Mutations in a minibinder against ubiquitin-conjugating enzyme E2 C

The target was ubiquitin-conjugating enzyme E2 C.

Target sequence: MASQNRDPVAASVAAARKGAEPSGGAARGPVGKRLQQELMTLMMSGDKGISAFPESDNLFKWVGTIHGAAGTVSAGLGEVYEDLRYKLSLEFPSGYPYNAPTVKFLTPCYHPNVDTQGNICLDILKDKWSALYDVRTILLSIQSLLGEPNIDSPLNTHAAELWKNPTAFKKYLQETYSKQVSSQDP

Starting binder sequence: SARRVRERAEEIAVEGEGMSGADAIRALQRLYREMPRRVRDALERHFRGAATLLLLRNIDPDDYGEEEARETFRTLAIRLIRNLQAVEEEAAAQ

All structures and effects on binding described here came from computational prediction, not from laboratory measurement.

The first candidate was A51T, in the binder's fourth helix, where the alanine sat against target L39, M43 and F53. Binding-wise, the variant was predicted to be impaired relative to the starting design. It could not be placed reliably on the target. Threonine is larger, more polar and beta-branched, so it may have fitted poorly into a snug hydrophobic spot. The starting design remained the incumbent, meaning the best design so far and the basis for the next candidate.

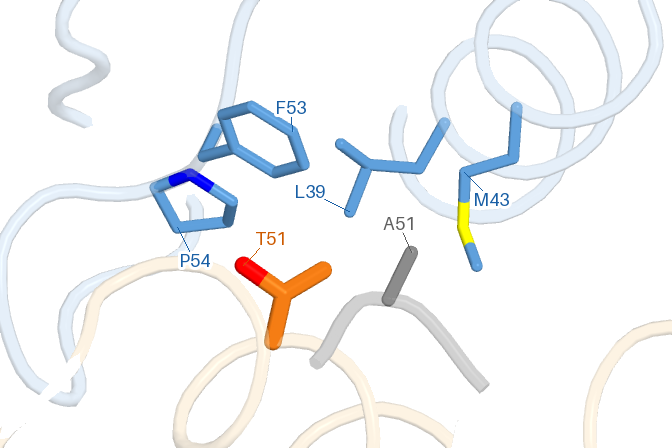
Binder mutation A51T, with the old side chain in gray, the new one in orange and target L39, M43, F53 and P54 in blue. Throughout, dashed lines are the polar contacts of just the one model drawn; the text goes by what most predictions agree on, which may be fewer bonds.

D63L/T72Y changed binder loop residue D63, whose backbone hydrogen-bonded to target K33, and T72 in the fifth helix, which rested on target M40. Following these mutations, the binder was expected to bind far less tightly. No dependable bound structure emerged. Tyrosine may have crowded M40, or leucine may have unsettled the loop, but the two effects could not be separated.

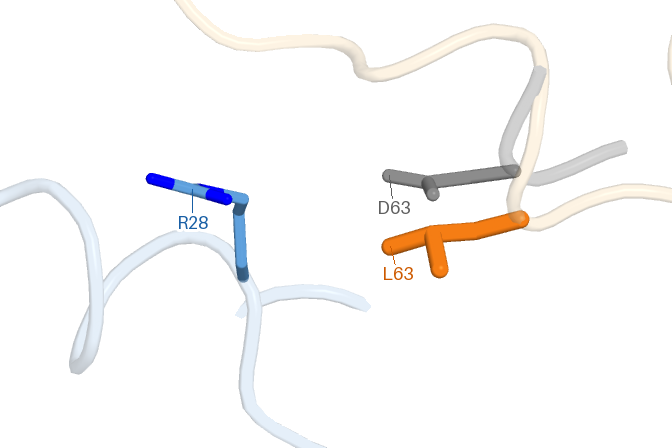
Binder mutation D63L, shown with target R28.

T72E altered that same contact with target M40 on its own. In the prediction, it made a much looser binder than the incumbent. The bound arrangement was uncertain, but a plausible cause was the cost of stripping water from a charged group beside a hydrophobic methionine.

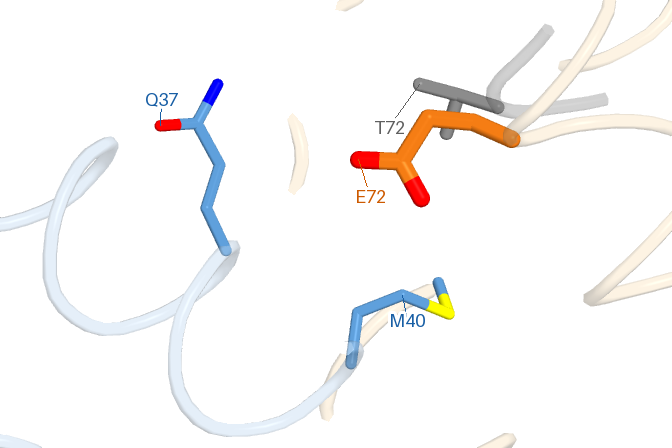
Binder mutation T72E, shown with target Q37 and M40.

One helical turn along, T75Y replaced a threonine that lay against target M44. The modelled variant looked like a far worse binder than the incumbent. There were no trustworthy new contacts to inspect, though the aromatic ring may simply have needed more room than this site offered.

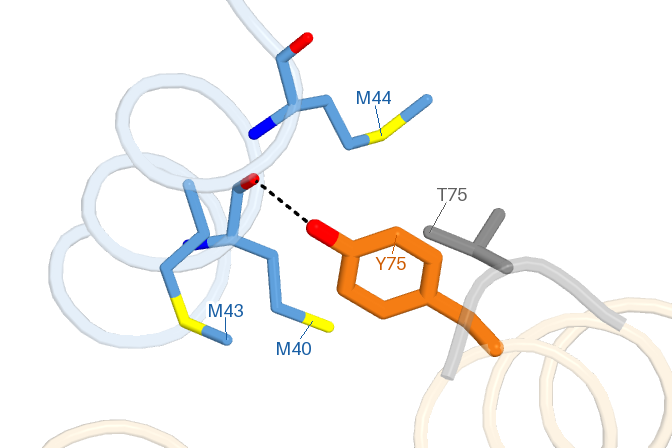
Binder mutation T75Y beside target M40, M43 and M44.

R45E/L55H combined a charge reversal in the third helix, where binder R45 had no consistent target contact, with replacement of L55, which nestled against target Q36, L39 and M40. Predicted binding was severely impaired, and the binder found no convincing placement. Putting a polar histidine on that largely hydrophobic patch was a possible cause, although neither mutation was tried alone.

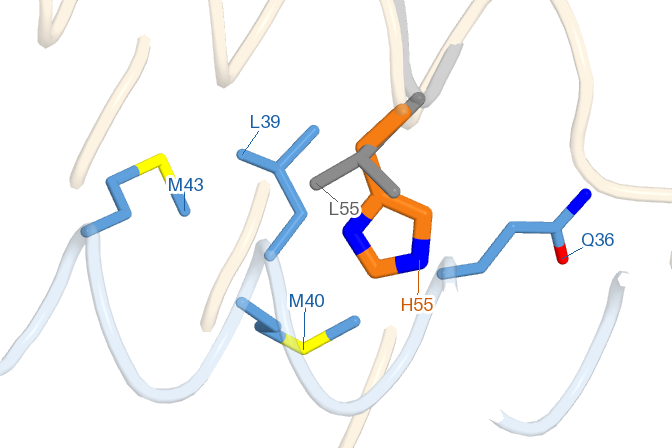
Binder mutation L55H, with the variant laid onto the earlier design's pose, near target Q36, L39, M40 and M43.

F47A removed a ring near the start of the fourth helix that touched target L39, L42, M43 and F53. With this mutation, the binder was expected to hold the target less tightly, so the starting design still stood. The variant's position was unresolved, but the starting binding mode probably relied on the hydrophobic surface that the ring covered.

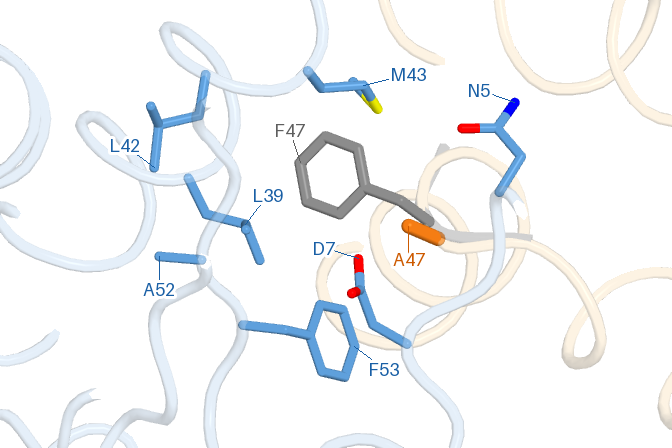
Binder mutation F47A, with the variant laid onto the earlier design's pose, near target residues including L39, L42, M43 and F53.

R79L replaced a fifth-helix arginine that leaned on target M43. It was predicted to make a far tighter binder, and this candidate became the incumbent. The leucine contacted both M43 and M44, and the binder shifted on the target. Binder R48, L54 and I59 gained contacts with target F53, D57 and Q36 respectively, while binder A50 left F53. Leucine likely suited the methionine pair because it offered nonpolar surface without bringing a charge along.

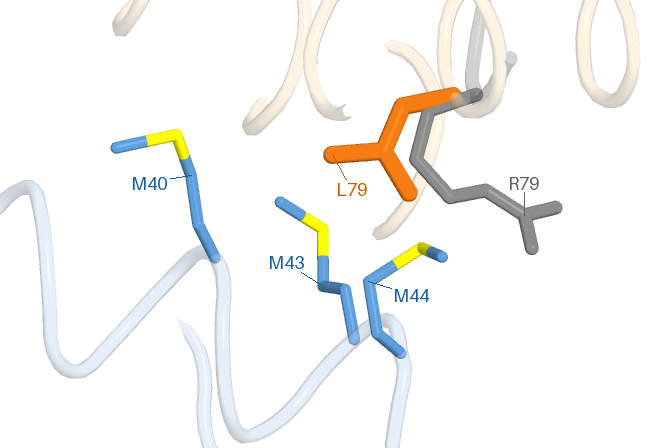
Binder mutation R79L, with the old binder laid onto the new pose, beside target M40, M43 and M44.

Next came F47P. In the shifted arrangement, the binder's phenylalanine was in contact with only target F53. The variant looked like a better binder in the prediction and was carried forward. Proline kept the F53 contact, so the contacts alone did not explain the gain. The large ring had perhaps become dispensable since F47A was tried, and proline's rigid backbone is often well suited to the beginning of a helix.

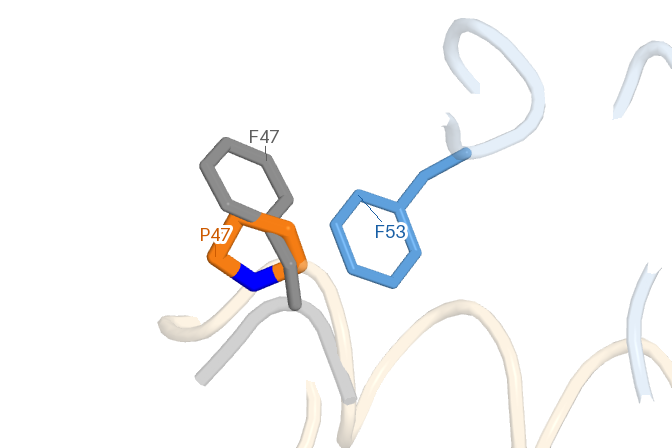
Binder mutation F47P, shown with target F53.

P47M/I59Q exchanged that proline, resting on target F53, and a loop isoleucine then touching target M40. Computed binding was essentially unchanged, and the incumbent stayed. M47 reached target F53 and V63, while Q59 hydrogen-bonded to target Q36 and, through its backbone, to R28. Binder N58 and D60 also engaged R28, but A51 lost contact with target L39 and F53. The gains may have been offset by that lost hydrophobic packing.

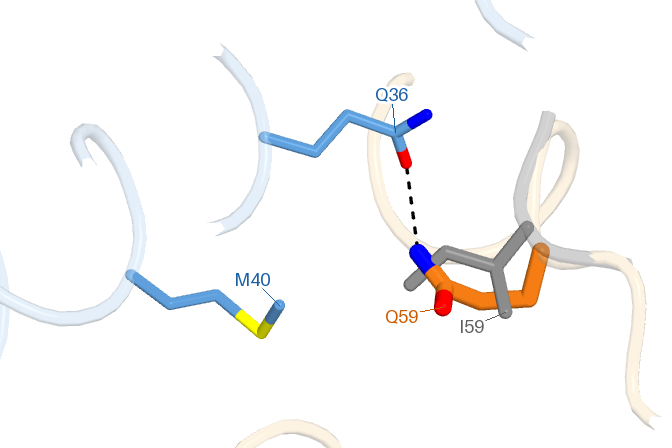
Binder mutation I59Q, with the old binder laid onto the new pose, near target Q36 and M40.

E68W replaced a fifth-helix glutamate that formed a salt bridge with target K33 and a hydrogen bond with target Q37. Following E68W, the binder was expected to bind less tightly. The tryptophan only grazed Q37, and binder D63 traded its backbone hydrogen bond to K33 for packing and a salt bridge. The bulky ring may have disturbed this polar edge while contributing little itself.

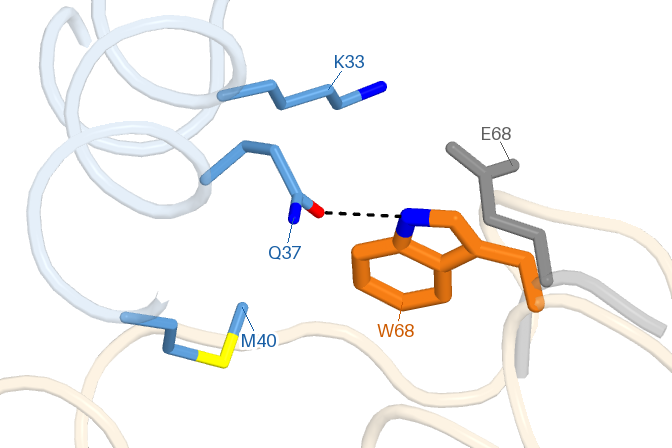
Binder mutation E68W beside target K33, Q37 and M40.

R48E/N58Q changed both ends of the fourth helix. Binder R48 had touched target F53 and hydrogen-bonded to the backbone of M43, while N58 only brushed target G24, A27, R28, Q36 and D57. The pair was predicted to make a tighter binder and gave the new incumbent. E48 lay against M43 and F53, and binder R82 now bonded to the M43 backbone. Q58 hydrogen-bonded through its own backbone to Q36 and also bonded to the backbone of target D57. Glutamine's longer reach may have helped, but neither mutation could be credited individually.

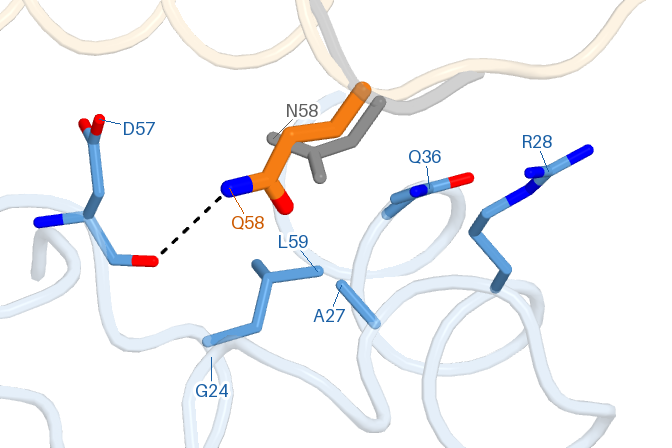
Binder mutation N58Q among target G24, A27, R28, Q36, D57 and L59.

T52V concerned a fourth-helix threonine in marginal contact with target M43. The modelled variant looked like neither a better nor a worse binder and was not kept. Valine made no lasting target contact, which suggested that its hydrophobic surface had little to work with here.

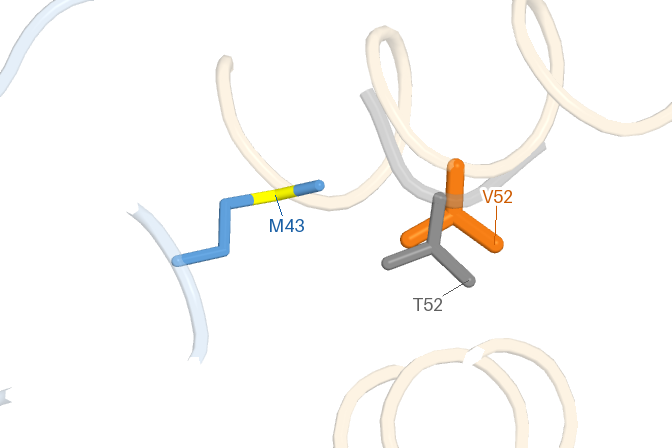
Binder mutation T52V, shown with target M43.

E68A removed the carboxylate that paired with target K33 and Q37. Binding-wise, the variant was predicted to be about unchanged, and the incumbent kept its glutamate. Alanine did not engage the target, so those polar bonds apparently brought little net benefit, as often happens where water competes for them. This also pointed to tryptophan's bulk as the trouble in E68W.

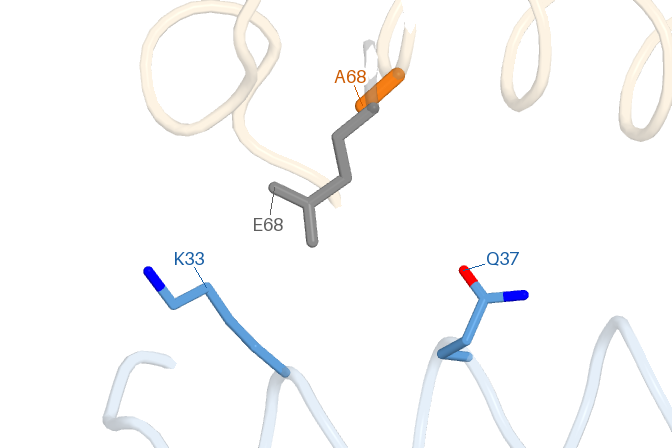
Binder mutation E68A, shown with target K33 and Q37.

Y64M replaced a loop tyrosine that lay along target K33 and hydrogen-bonded to target Q36. Afterwards, the binder was expected to bind about as tightly as the incumbent, which stayed. Methionine only skimmed K33, and the hydrogen bonds from binder Q58 to target D57 and from binder E68 to target Q37 disappeared. The tyrosine's contacts therefore seemed dispensable.

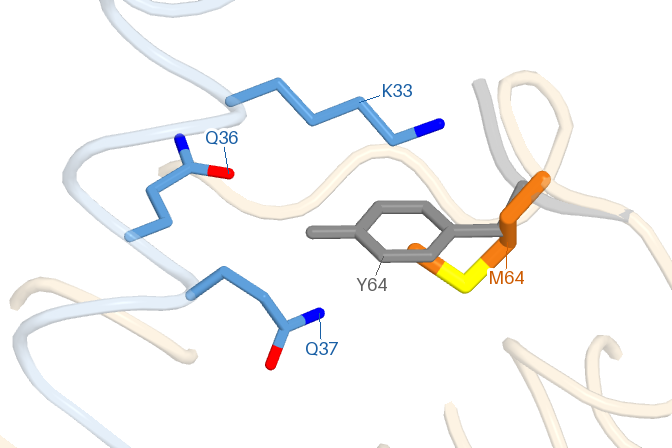
Binder mutation Y64M beside target K33, Q36 and Q37.

L55F/E68A enlarged the leucine facing target Q36, L39 and M40 and again removed the glutamate bonded to target K33 and Q37. In the prediction, this made a far looser binder. F55 kept the leucine's partners and added target M43, while A68 again had no stable contact. However, binder A51 lost target L39, and Q58 lost its hydrogen bonds to target Q36 and D57. Since E68A alone had been neutral, the phenylalanine was the likely cause, perhaps by wedging the fourth helix out of position.

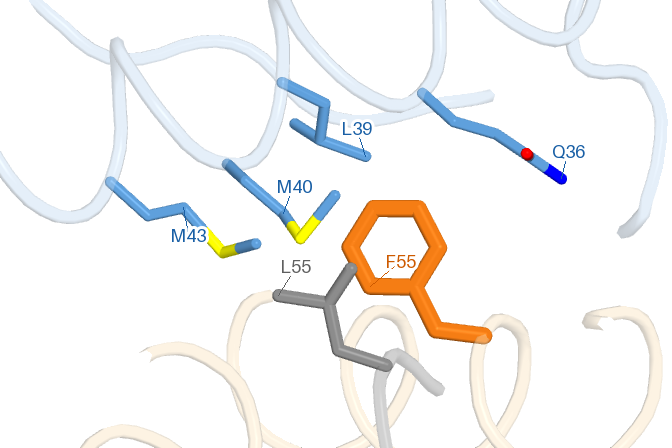
Binder mutation L55F beside target Q36, L39, M40 and M43.

L54I reshaped a fourth-helix leucine that contacted target P54, D57 and L59. The variant looked no better or worse in predicted binding and was not adopted. Isoleucine held on to P54 and D57, while binder Q58 picked up target L59, which may have compensated for the isoleucine no longer reaching it.

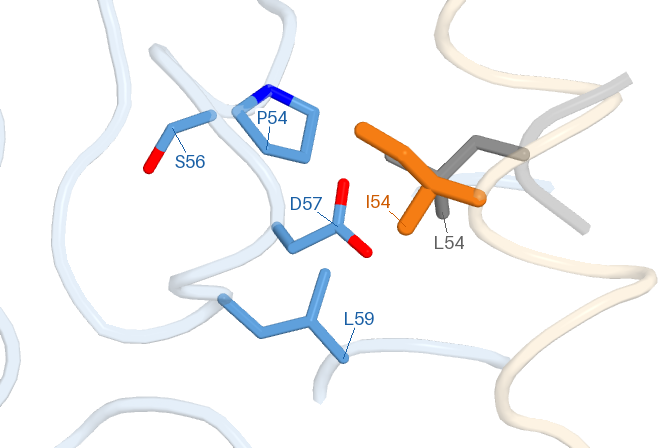
Binder mutation L54I among target P54, S56, D57 and L59.

Y64D put a short acidic residue in place of the tyrosine contacting target K33 and Q36. Computed binding was about the same, leaving the incumbent in place. D64 formed a salt bridge with K33, while binder E68 lost its links to target K33 and Q37. The lysine seemed merely to have swapped one acidic partner for another.

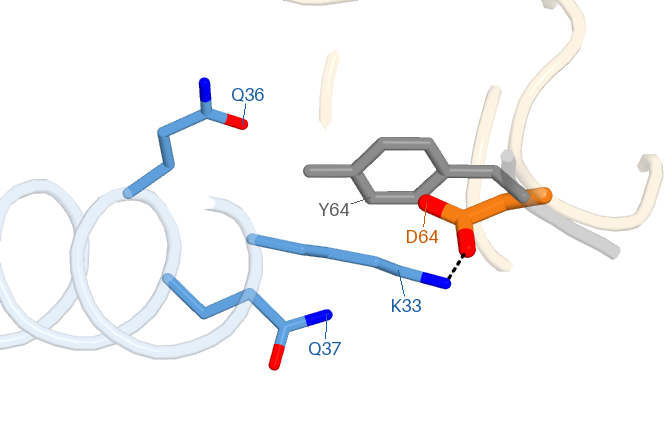
Binder mutation Y64D beside target K33, Q36 and Q37.

The best design overall carried F47P/R48E/N58Q/R79L. It was predicted to bind far better than the starting design, and its interface was modelled with confidence.

Final binder sequence: SARRVRERAEEIAVEGEGMSGADAIRALQRLYREMPRRVRDALERHPEGAATLLLLRQIDPDDYGEEEARETFRTLAILLIRNLQAVEEEAAAQ

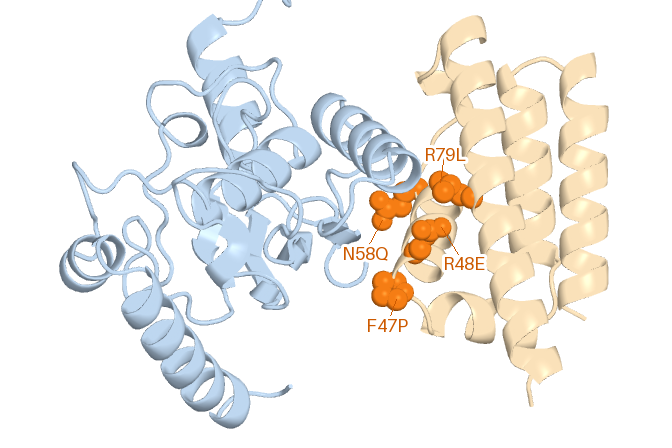
The whole final complex, with the target in pale blue, the binder in pale orange and the side chains that differ from the start as orange spheres.

Taken together, the predictions favored close-fitting, mostly nonpolar coverage of target L39, M40, M43, M44 and F53 by the binder's fourth and fifth helices. On the binder, that meant leucine at 79, the clearest single gain, a small alanine at 51, leucine at 55, compact threonines at 72 and 75, and either leucine or isoleucine at 54. Position 47 depended on context: phenylalanine beat alanine in the starting arrangement, but proline beat phenylalanine once L79 was present. E48 and Q58 were favored as a pair, with Q58 hydrogen-bonding to target Q36 and D57.

Binder positions 64 and 68, near target K33, were more forgiving, and either could give up its polar contacts at little predicted cost. The predictions argued against large aromatic rings at 55, 68 and 75, charge against the target's methionines at 72 and 79, and even the modest step up to threonine at 51. Histidine at 55 and tyrosine at 72 were also suspect, though each was seen only alongside another mutation.